The target is a barstar (barnase inhibitor) domain-containing protein from Pseudomonadota.

Target sequence: MNRFSVDGKALGDWAKFHDYFAGEFGFPGYYGRNMDAWNDCMSDYCYEHGIVSLRIDDAGALKERNPEIFAALVECSAFINWRATKEGGDPLIVLSYWA

Starting antibody Fv, with VH and VL each numbered sequentially: VH: QVQLVQSGAEVKKPGASVKVSCKASGYESTYASINWVRQAPGQGLEWMGDIHPDDGYTQYDKKFQGRVTMTRDTSISTAYMELSRLRSDDTAVYYCARKDYLGVFRDRKEVWGQGTTVTVSS VL: DIQMTQSPSFLSASVGDRVTITCRASQGIHRQLAWYQQKPEKAPKRLIYAADFLSSGVPSRFSGSGSGTEFTLTISSLQPEDFATYYCQQYAWGGSTFGQGTKLEIK

The predicted pose of the binder on its target:
Amino acid sequence: MNRFSVDGKALGDWAKFHDYFAGEFGFPGYYGRNMDAWNDCMSDYCYEHGIVSLRIDDAGALKERNPEIFAALVECSAFINWRATKEGGDPLIVLSYWA
Amino acid sequence: QVQLVQSGAEVKKPGASVKVSCKASGYESTYASINWVRQAPGQGLEWMGDIHPDDGYTQYDKKFQGRVTMTRDTSISTAYMELSRLRSDDTAVYYCARKDYLGVFRDRKEVWGQGTTVTVSS
Amino acid sequence: DIQMTQSPSFLSASVGDRVTITCRASQGIHRQLAWYQQKPEKAPKRLIYAADFLSSGVPSRFSGSGSGTEFTLTISSLQPEDFATYYCQQYAWGGSTFGQGTKLEIK
């Protein structure tokens, strides 16, 4: 199990969001910087390295600053888990936050 | 419900610049990219670049790097594409398109402008 | 740079036919591919995104498949309004790239 934490304020605009995930999870250098790309690249990472546990610190600040980023992260994390489990596999990512 | 309205047709001489505007009307989410795509007469679609309105982040196709600048003015919901050092082979219809990437479980929207004809001739 | 190659470039078919258009990426793009339809003097219209998701309002006779480098658009029973030019588009790598297009004409 791979444990990560990130300050929610560091994800507060789309450039920082994509820079964080691309850097932390080693996304390809031409990463498309959209949530379809995020879904595929995060899934690949999890299949290669195992379950990711991601804690978002100060998620309330993220939600206030950019509710669309917060929603996208929650929705897309659920989506890749749904896609993996409907195929008979295990969940890929555990997202935790207090907001 | 969202519509994109582009500026009118332009006739330019070689060496000049052109700046095409793309104004969004109606409510829209803050997460979308404005893409610029051109099409020369009788030719295929050619992606030029995109801009994210919320932070101004841009990506340009290598072919246009150094000649294209994409900007936005969020106070009037308008994106701009400027192409400099025009040549006759820049004659094309220039489209803007707004792509929404937020909806994995929701209906995903994509809206295109009507196109702007730019003619480059001596 | 990712090249997108469509096949065929030109296709002649009759109403009611099943048609298949293929798109090949020069590098893996996962499922980050869209299909567009364009009629003369009109803006393109997105039919499919994320390889196989049907855009709202697009008839169910259109379907997409593929991942990685090979992708297919299928029209199960061609209608008169389907005669158009079709483009694939990748959006995985450093911006985007369109294929060269496939013109679908009445036989």

All structures and binding outcomes here are computed predictions, not measurements.

Trial 1. What does VL W93→Y do to the starting design, our first reference?

Prediction: The variant scores level with the reference, which stays. Either ring rests against target Y30, so the smaller one seems sufficient. Elsewhere, VH L102 gains contact with target A72, while hydrogen bonds to target G32 and D40 disappear.

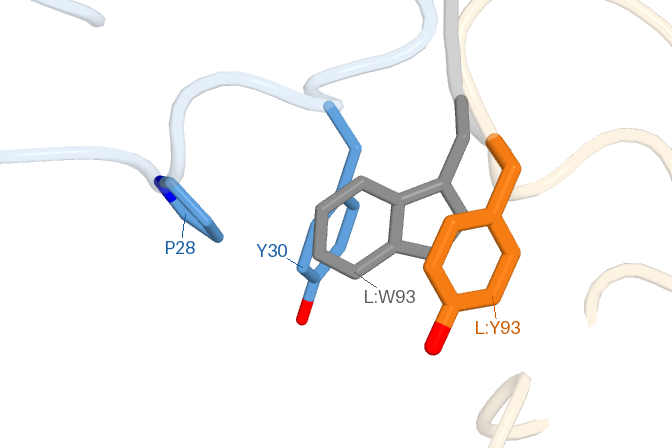
VL W93→Y beside target P28 and Y30, with the old side chain gray, the new one orange and the target residues blue. These views use one predicted model apiece and draw its polar contacts as dashes; the text goes by what most predictions agree on, which may be fewer bonds.

Trial 2. How does VH Y101→F + VL Q32→M fare?

Prediction: The pair is expected to reduce affinity. In the reference, VH Y101 lies against target N34, and VL Q32 against target D36 and A37. Both changes remove polar groups beside a largely polar patch, which may be the cost, but the variant cannot be placed reliably.

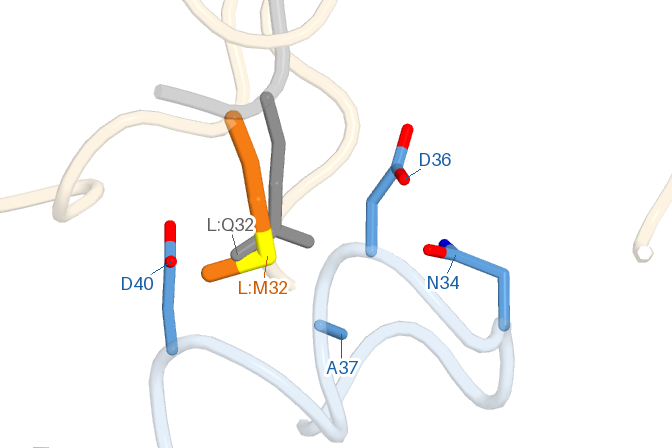
VL Q32→M with target N34, D36, A37 and D40.

Trial 3. What about VH Y101→L + VL W93→Y?

Prediction: This variant scores above the reference and replaces it. VH L101 keeps the contact with target N34 and adds a backbone-to-backbone hydrogen bond with target M35, while VL Y93 still meets target Y30. VH Y31 also gains a hydrogen bond to target H18. Since the VL change is neutral alone, leucine is the likelier contributor, though the two may act together.

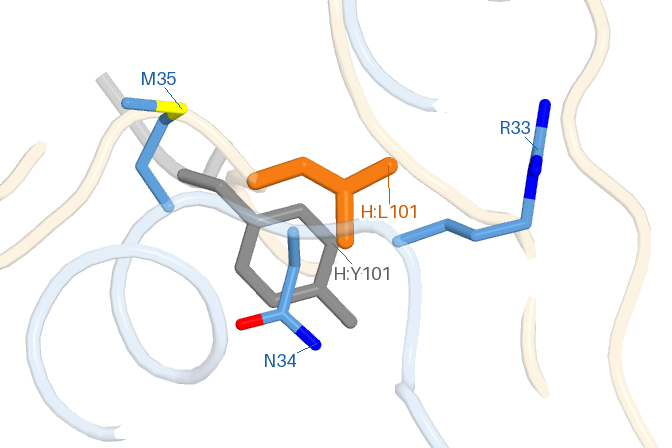
VH Y101→L with target R33, N34 and M35.

Trial 4. What follows from VH Y31→E?

Prediction: The change is predicted to impair binding. The tyrosine leans on target W14 and hydrogen-bonds to target H18 and the backbone of R33. Glutamate only grazes W14, and VH L101 loses its hold on target N34 and M35. New contacts with target E75 apparently do not compensate.

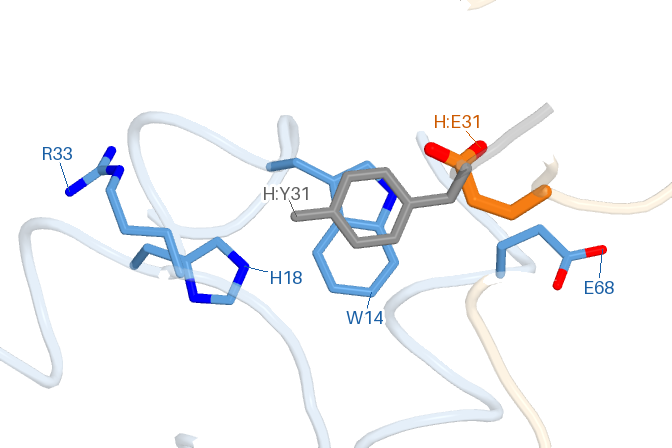
VH Y31→E with target W14, H18, R33 and E68.

Trial 5. Where does VL H30→N + VL F53→K rank?

Prediction: It scores below the reference. VL N30 preserves the contact with target D40 and the hydrogen bond to target D44, but no longer packs against D44. VL K53 hardly reaches target F79, where phenylalanine made a ring-to-ring contact. Either loss could be responsible.

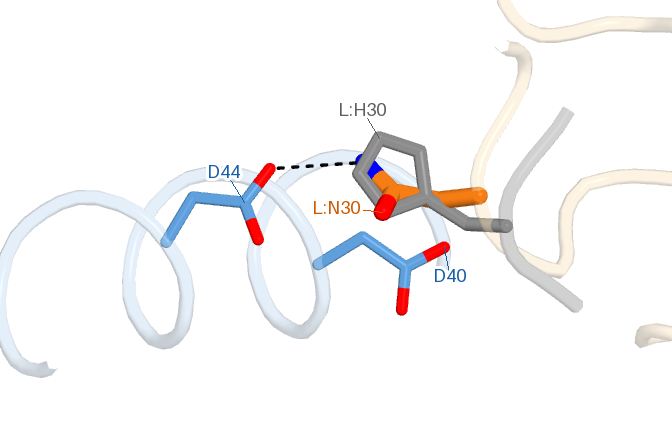
VL H30→N with target D40 and D44.

Trial 6. What happens with VH Y31→M?

Prediction: Methionine is expected to reduce affinity. It still packs against target W14, but the hydrogen bonds to target H18 and R33 go, as does the one between VH L101 and target M35. A backbone bond to target E68 appears instead. Hydrophobic contact alone seems a poor substitute for tyrosine's ring and hydroxyl.

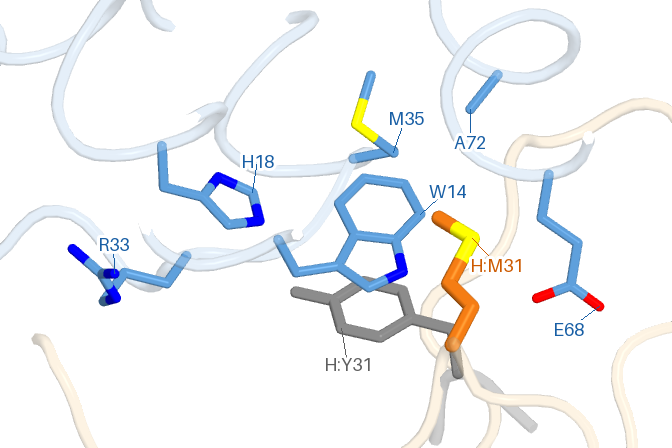
VH Y31→M with target W14, H18, R33, M35 and E68.

Trial 7. How does VH Y31→E + VH V104→I + VL Y91→S compare?

Prediction: It scores far below the reference. The original residues contact target W14, F79 and D36 respectively, and no dependable pose shows what their replacements do. The drop exceeds that for glutamate alone, suggesting a further cost from one or both of the other changes.

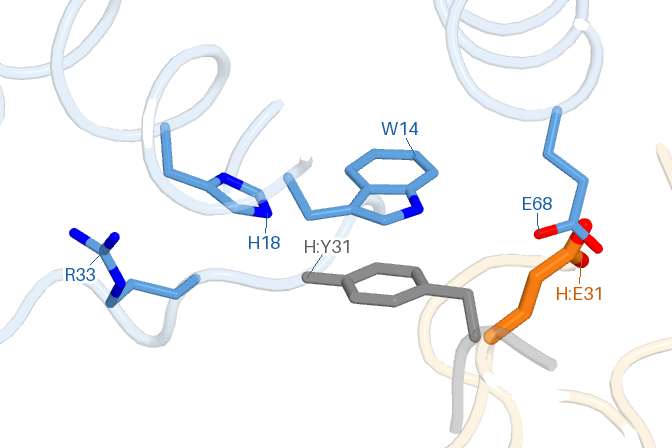
VH Y31→E, overlaid on the reference pose, with target W14, H18, R33 and E68.

Trial 8. And VH Y31→N + VH V104→N + VL A92→F?

Prediction: The trio is predicted to impair binding severely. The asparagines replace side chains that pack against target W14 and F79, and phenylalanine adds bulk where alanine just brushes target Y30. Lost packing and crowding are both plausible, but the variant's placement is too uncertain to tell.

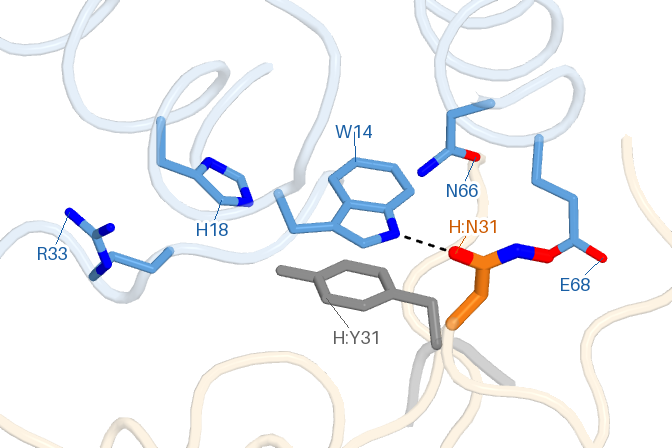
VH Y31→N with target W14, H18, R33, N66 and E68.

Trial 9. What is the effect of VL Q32→Y?

Prediction: It is expected to reduce affinity sharply. Glutamine fits against target D36 and A37 and hydrogen-bonds to target D40. A large, rigid ring may not fit there, although no trustworthy pose confirms this.

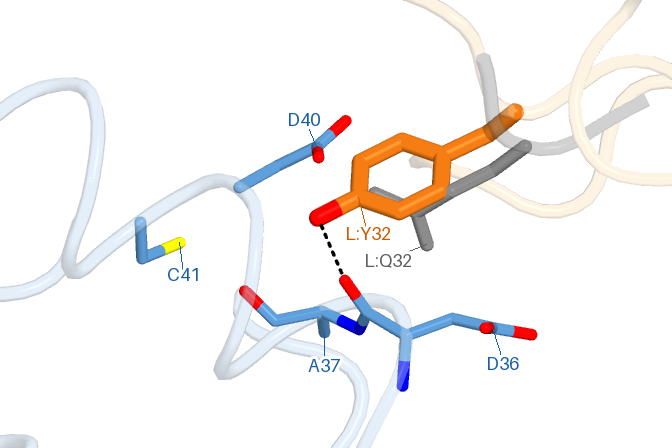
VL Q32→Y with target D36, A37, D40 and C41.

Trial 10. How does the design respond to VH H52→Q?

Prediction: It scores far below the reference. Histidine makes only a glancing contact with target R33, and the variant has no well-defined position on the target. The contacts do not explain so large a loss.

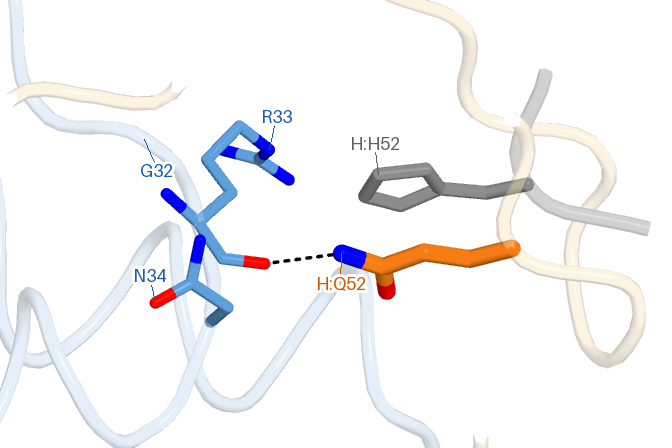
VH H52→Q with target G32, R33 and N34.

Trial 11. What comes of VH H52→Y + VH R106→H?

Prediction: The pair is predicted to impair binding greatly. VH R106 packs against target E75 and forms a salt bridge with it, whereas histidine offers only a hydrogen bond. VH Y52 skims target R33 as its predecessor does, but VH Y57 loses its packing there. Either change could account for the drop.

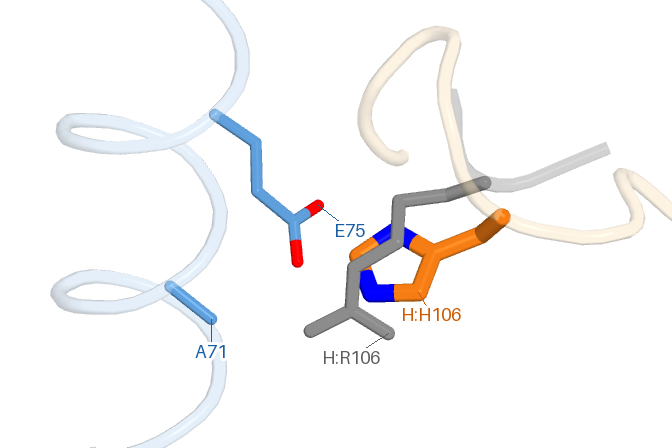
VH R106→H with target A71 and E75.

Trial 12. What happens with VL R31→Y?

Prediction: The change is expected to enhance affinity greatly, and the variant becomes the reference. Arginine puts a positive charge near target R83, while tyrosine packs against both R83 and target F79. Trading repulsion for packing probably explains the gain. The pose also shifts: VH F105 meets target W82, and VH Y57 and VL Q32 bond to the target backbone at Y31 and D36 respectively, though VL Y91 loses its hydrogen bond to D36.

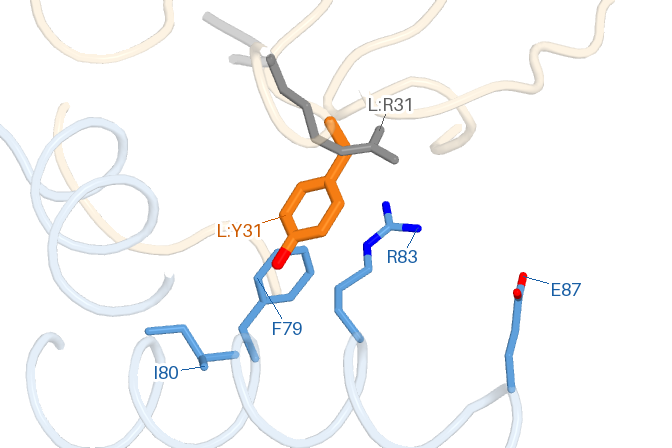
VL R31→Y with target F79, I80, R83 and E87.

Trial 13. Where does VH R106→K + VL G94→N land?

Prediction: It scores far below the reference. Lysine keeps the charge but loses the salt bridge to target E75, perhaps for lack of arginine's reach. VL N94, like the glycine, has little contact with the target, but it may restrict the loop's backbone. VL Y31 also slips off target F79. The effects of the two changes cannot be separated.

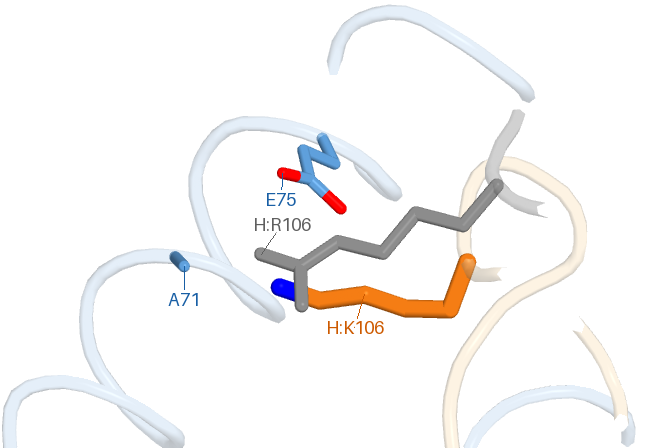
VH R106→K with target A71 and E75.

Trial 14. What does VH Y57→Q do?

Prediction: It is predicted to impair binding. Tyrosine lies against target R33 and hydrogen-bonds to the backbone of target Y31. Glutamine loses that bond and scarcely meets R33, and VH H52 loses its packing there too. A flat ring appears to suit this arginine better.

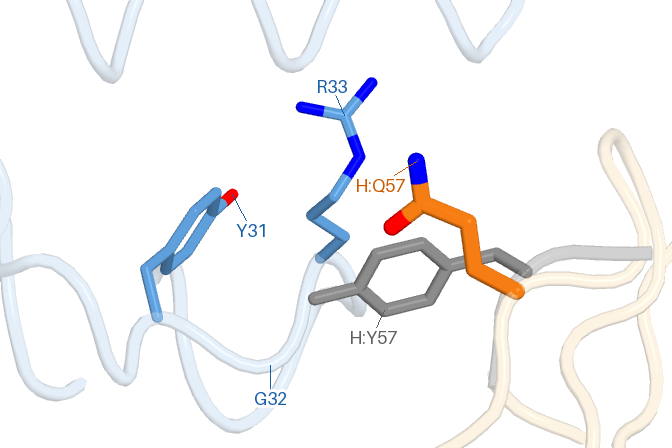
VH Y57→Q with target Y31, G32 and R33.

Trial 15. How does VH L101→Y + VH V104→L + VL G95→L fare?

Prediction: The combination is predicted to improve binding and becomes the reference. VH Y101 gives up the backbone bond to target M35 but covers target D36 as well as N34. VH L104 retains valine's contact with target F79 and adds packing and a backbone hydrogen bond with target E75. VL position 95 makes no consistent target contact before or after. Nearby, VH D54 gains a hydrogen bond to target W14, while VH Y31 loses those to target H18 and R33. Broader packing may explain the gain, but no single change can take the credit.

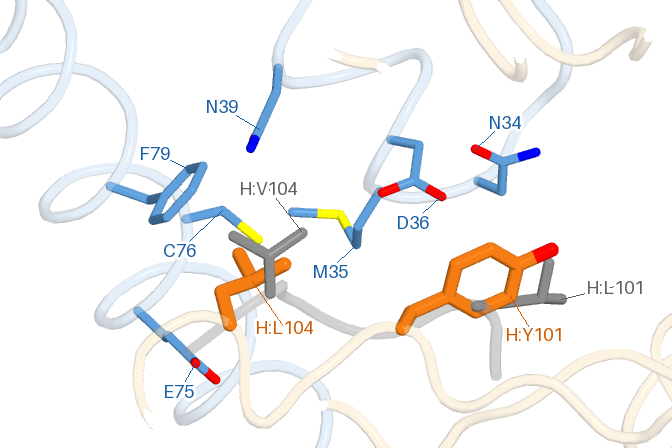
VH V104→L + VH L101→Y with target N34, M35, D36, E75 and F79.

Trial 16. What about VL Y31→F + VL Q32→D?

Prediction: The variant scores about the same as the reference, which is kept. Phenylalanine still packs against target R83, suggesting that the hydroxyl is dispensable. Aspartate loses glutamine's hydrogen bonds to target D36 and D40 and brings a like charge near D40. The contacts do not explain why there is no net cost.

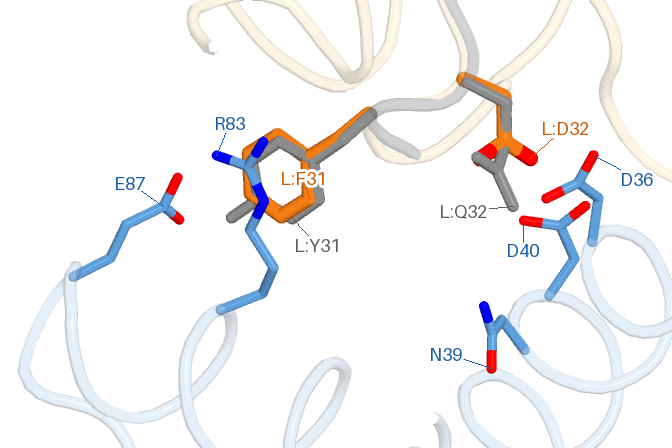
VL Q32→D + VL Y31→F with target D36, N39, D40, R83 and E87.

The best design comes from trial 15 and scores far above the start. It carries VH V104→L + VL R31→Y + VL W93→Y + VL G95→L, with VH position 101 back at tyrosine.

Its sequence: VH: QVQLVQSGAEVKKPGASVKVSCKASGYESTYASINWVRQAPGQGLEWMGDIHPDDGYTQYDKKFQGRVTMTRDTSISTAYMELSRLRSDDTAVYYCARKDYLGLFRDRKEVWGQGTTVTVSS VL: DIQMTQSPSFLSASVGDRVTITCRASQGIHYQLAWYQQKPEKAPKRLIYAADFLSSGVPSRFSGSGSGTEFTLTISSLQPEDFATYYCQQYAYGLSTFGQGTKLEIK

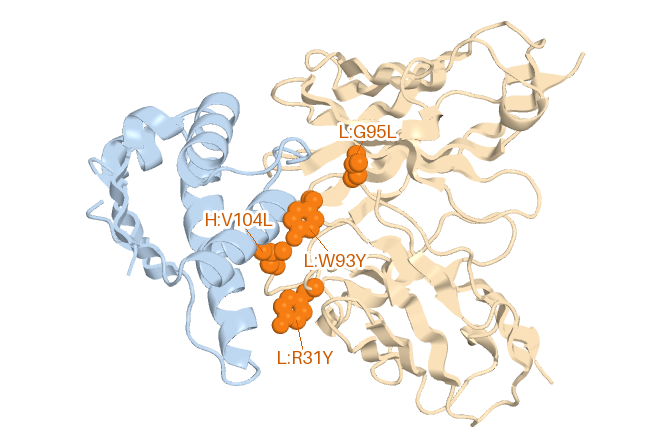
The final complex, with the target pale blue, the binder pale orange and the side chains that differ from the start as orange spheres.

What does this target want from a binder? Along its helix bearing E75, F79, W82 and R83, the predictions favor hydrophobic and aromatic partners: VH L102, L104 and F105, VL F53 and, most clearly, an uncharged ring at VL position 31. Around target D36, D40 and D44, they favor side chains that can both pack and hydrogen-bond, such as VL H30, Q32 and Y93, alongside a salt bridge from VH R108. Tyrosines at VH positions 31 and 57 suit target W14 and R33, while either leucine or tyrosine at VH position 101 can cover target N34.

The predictions also favor keeping VH H52 and, less certainly, VH R106, which is only ever changed together with another residue. They argue against a positive charge beside target R83, a bulky ring at VL position 32, and swapping the tyrosines at VH positions 31 and 57 for flexible side chains.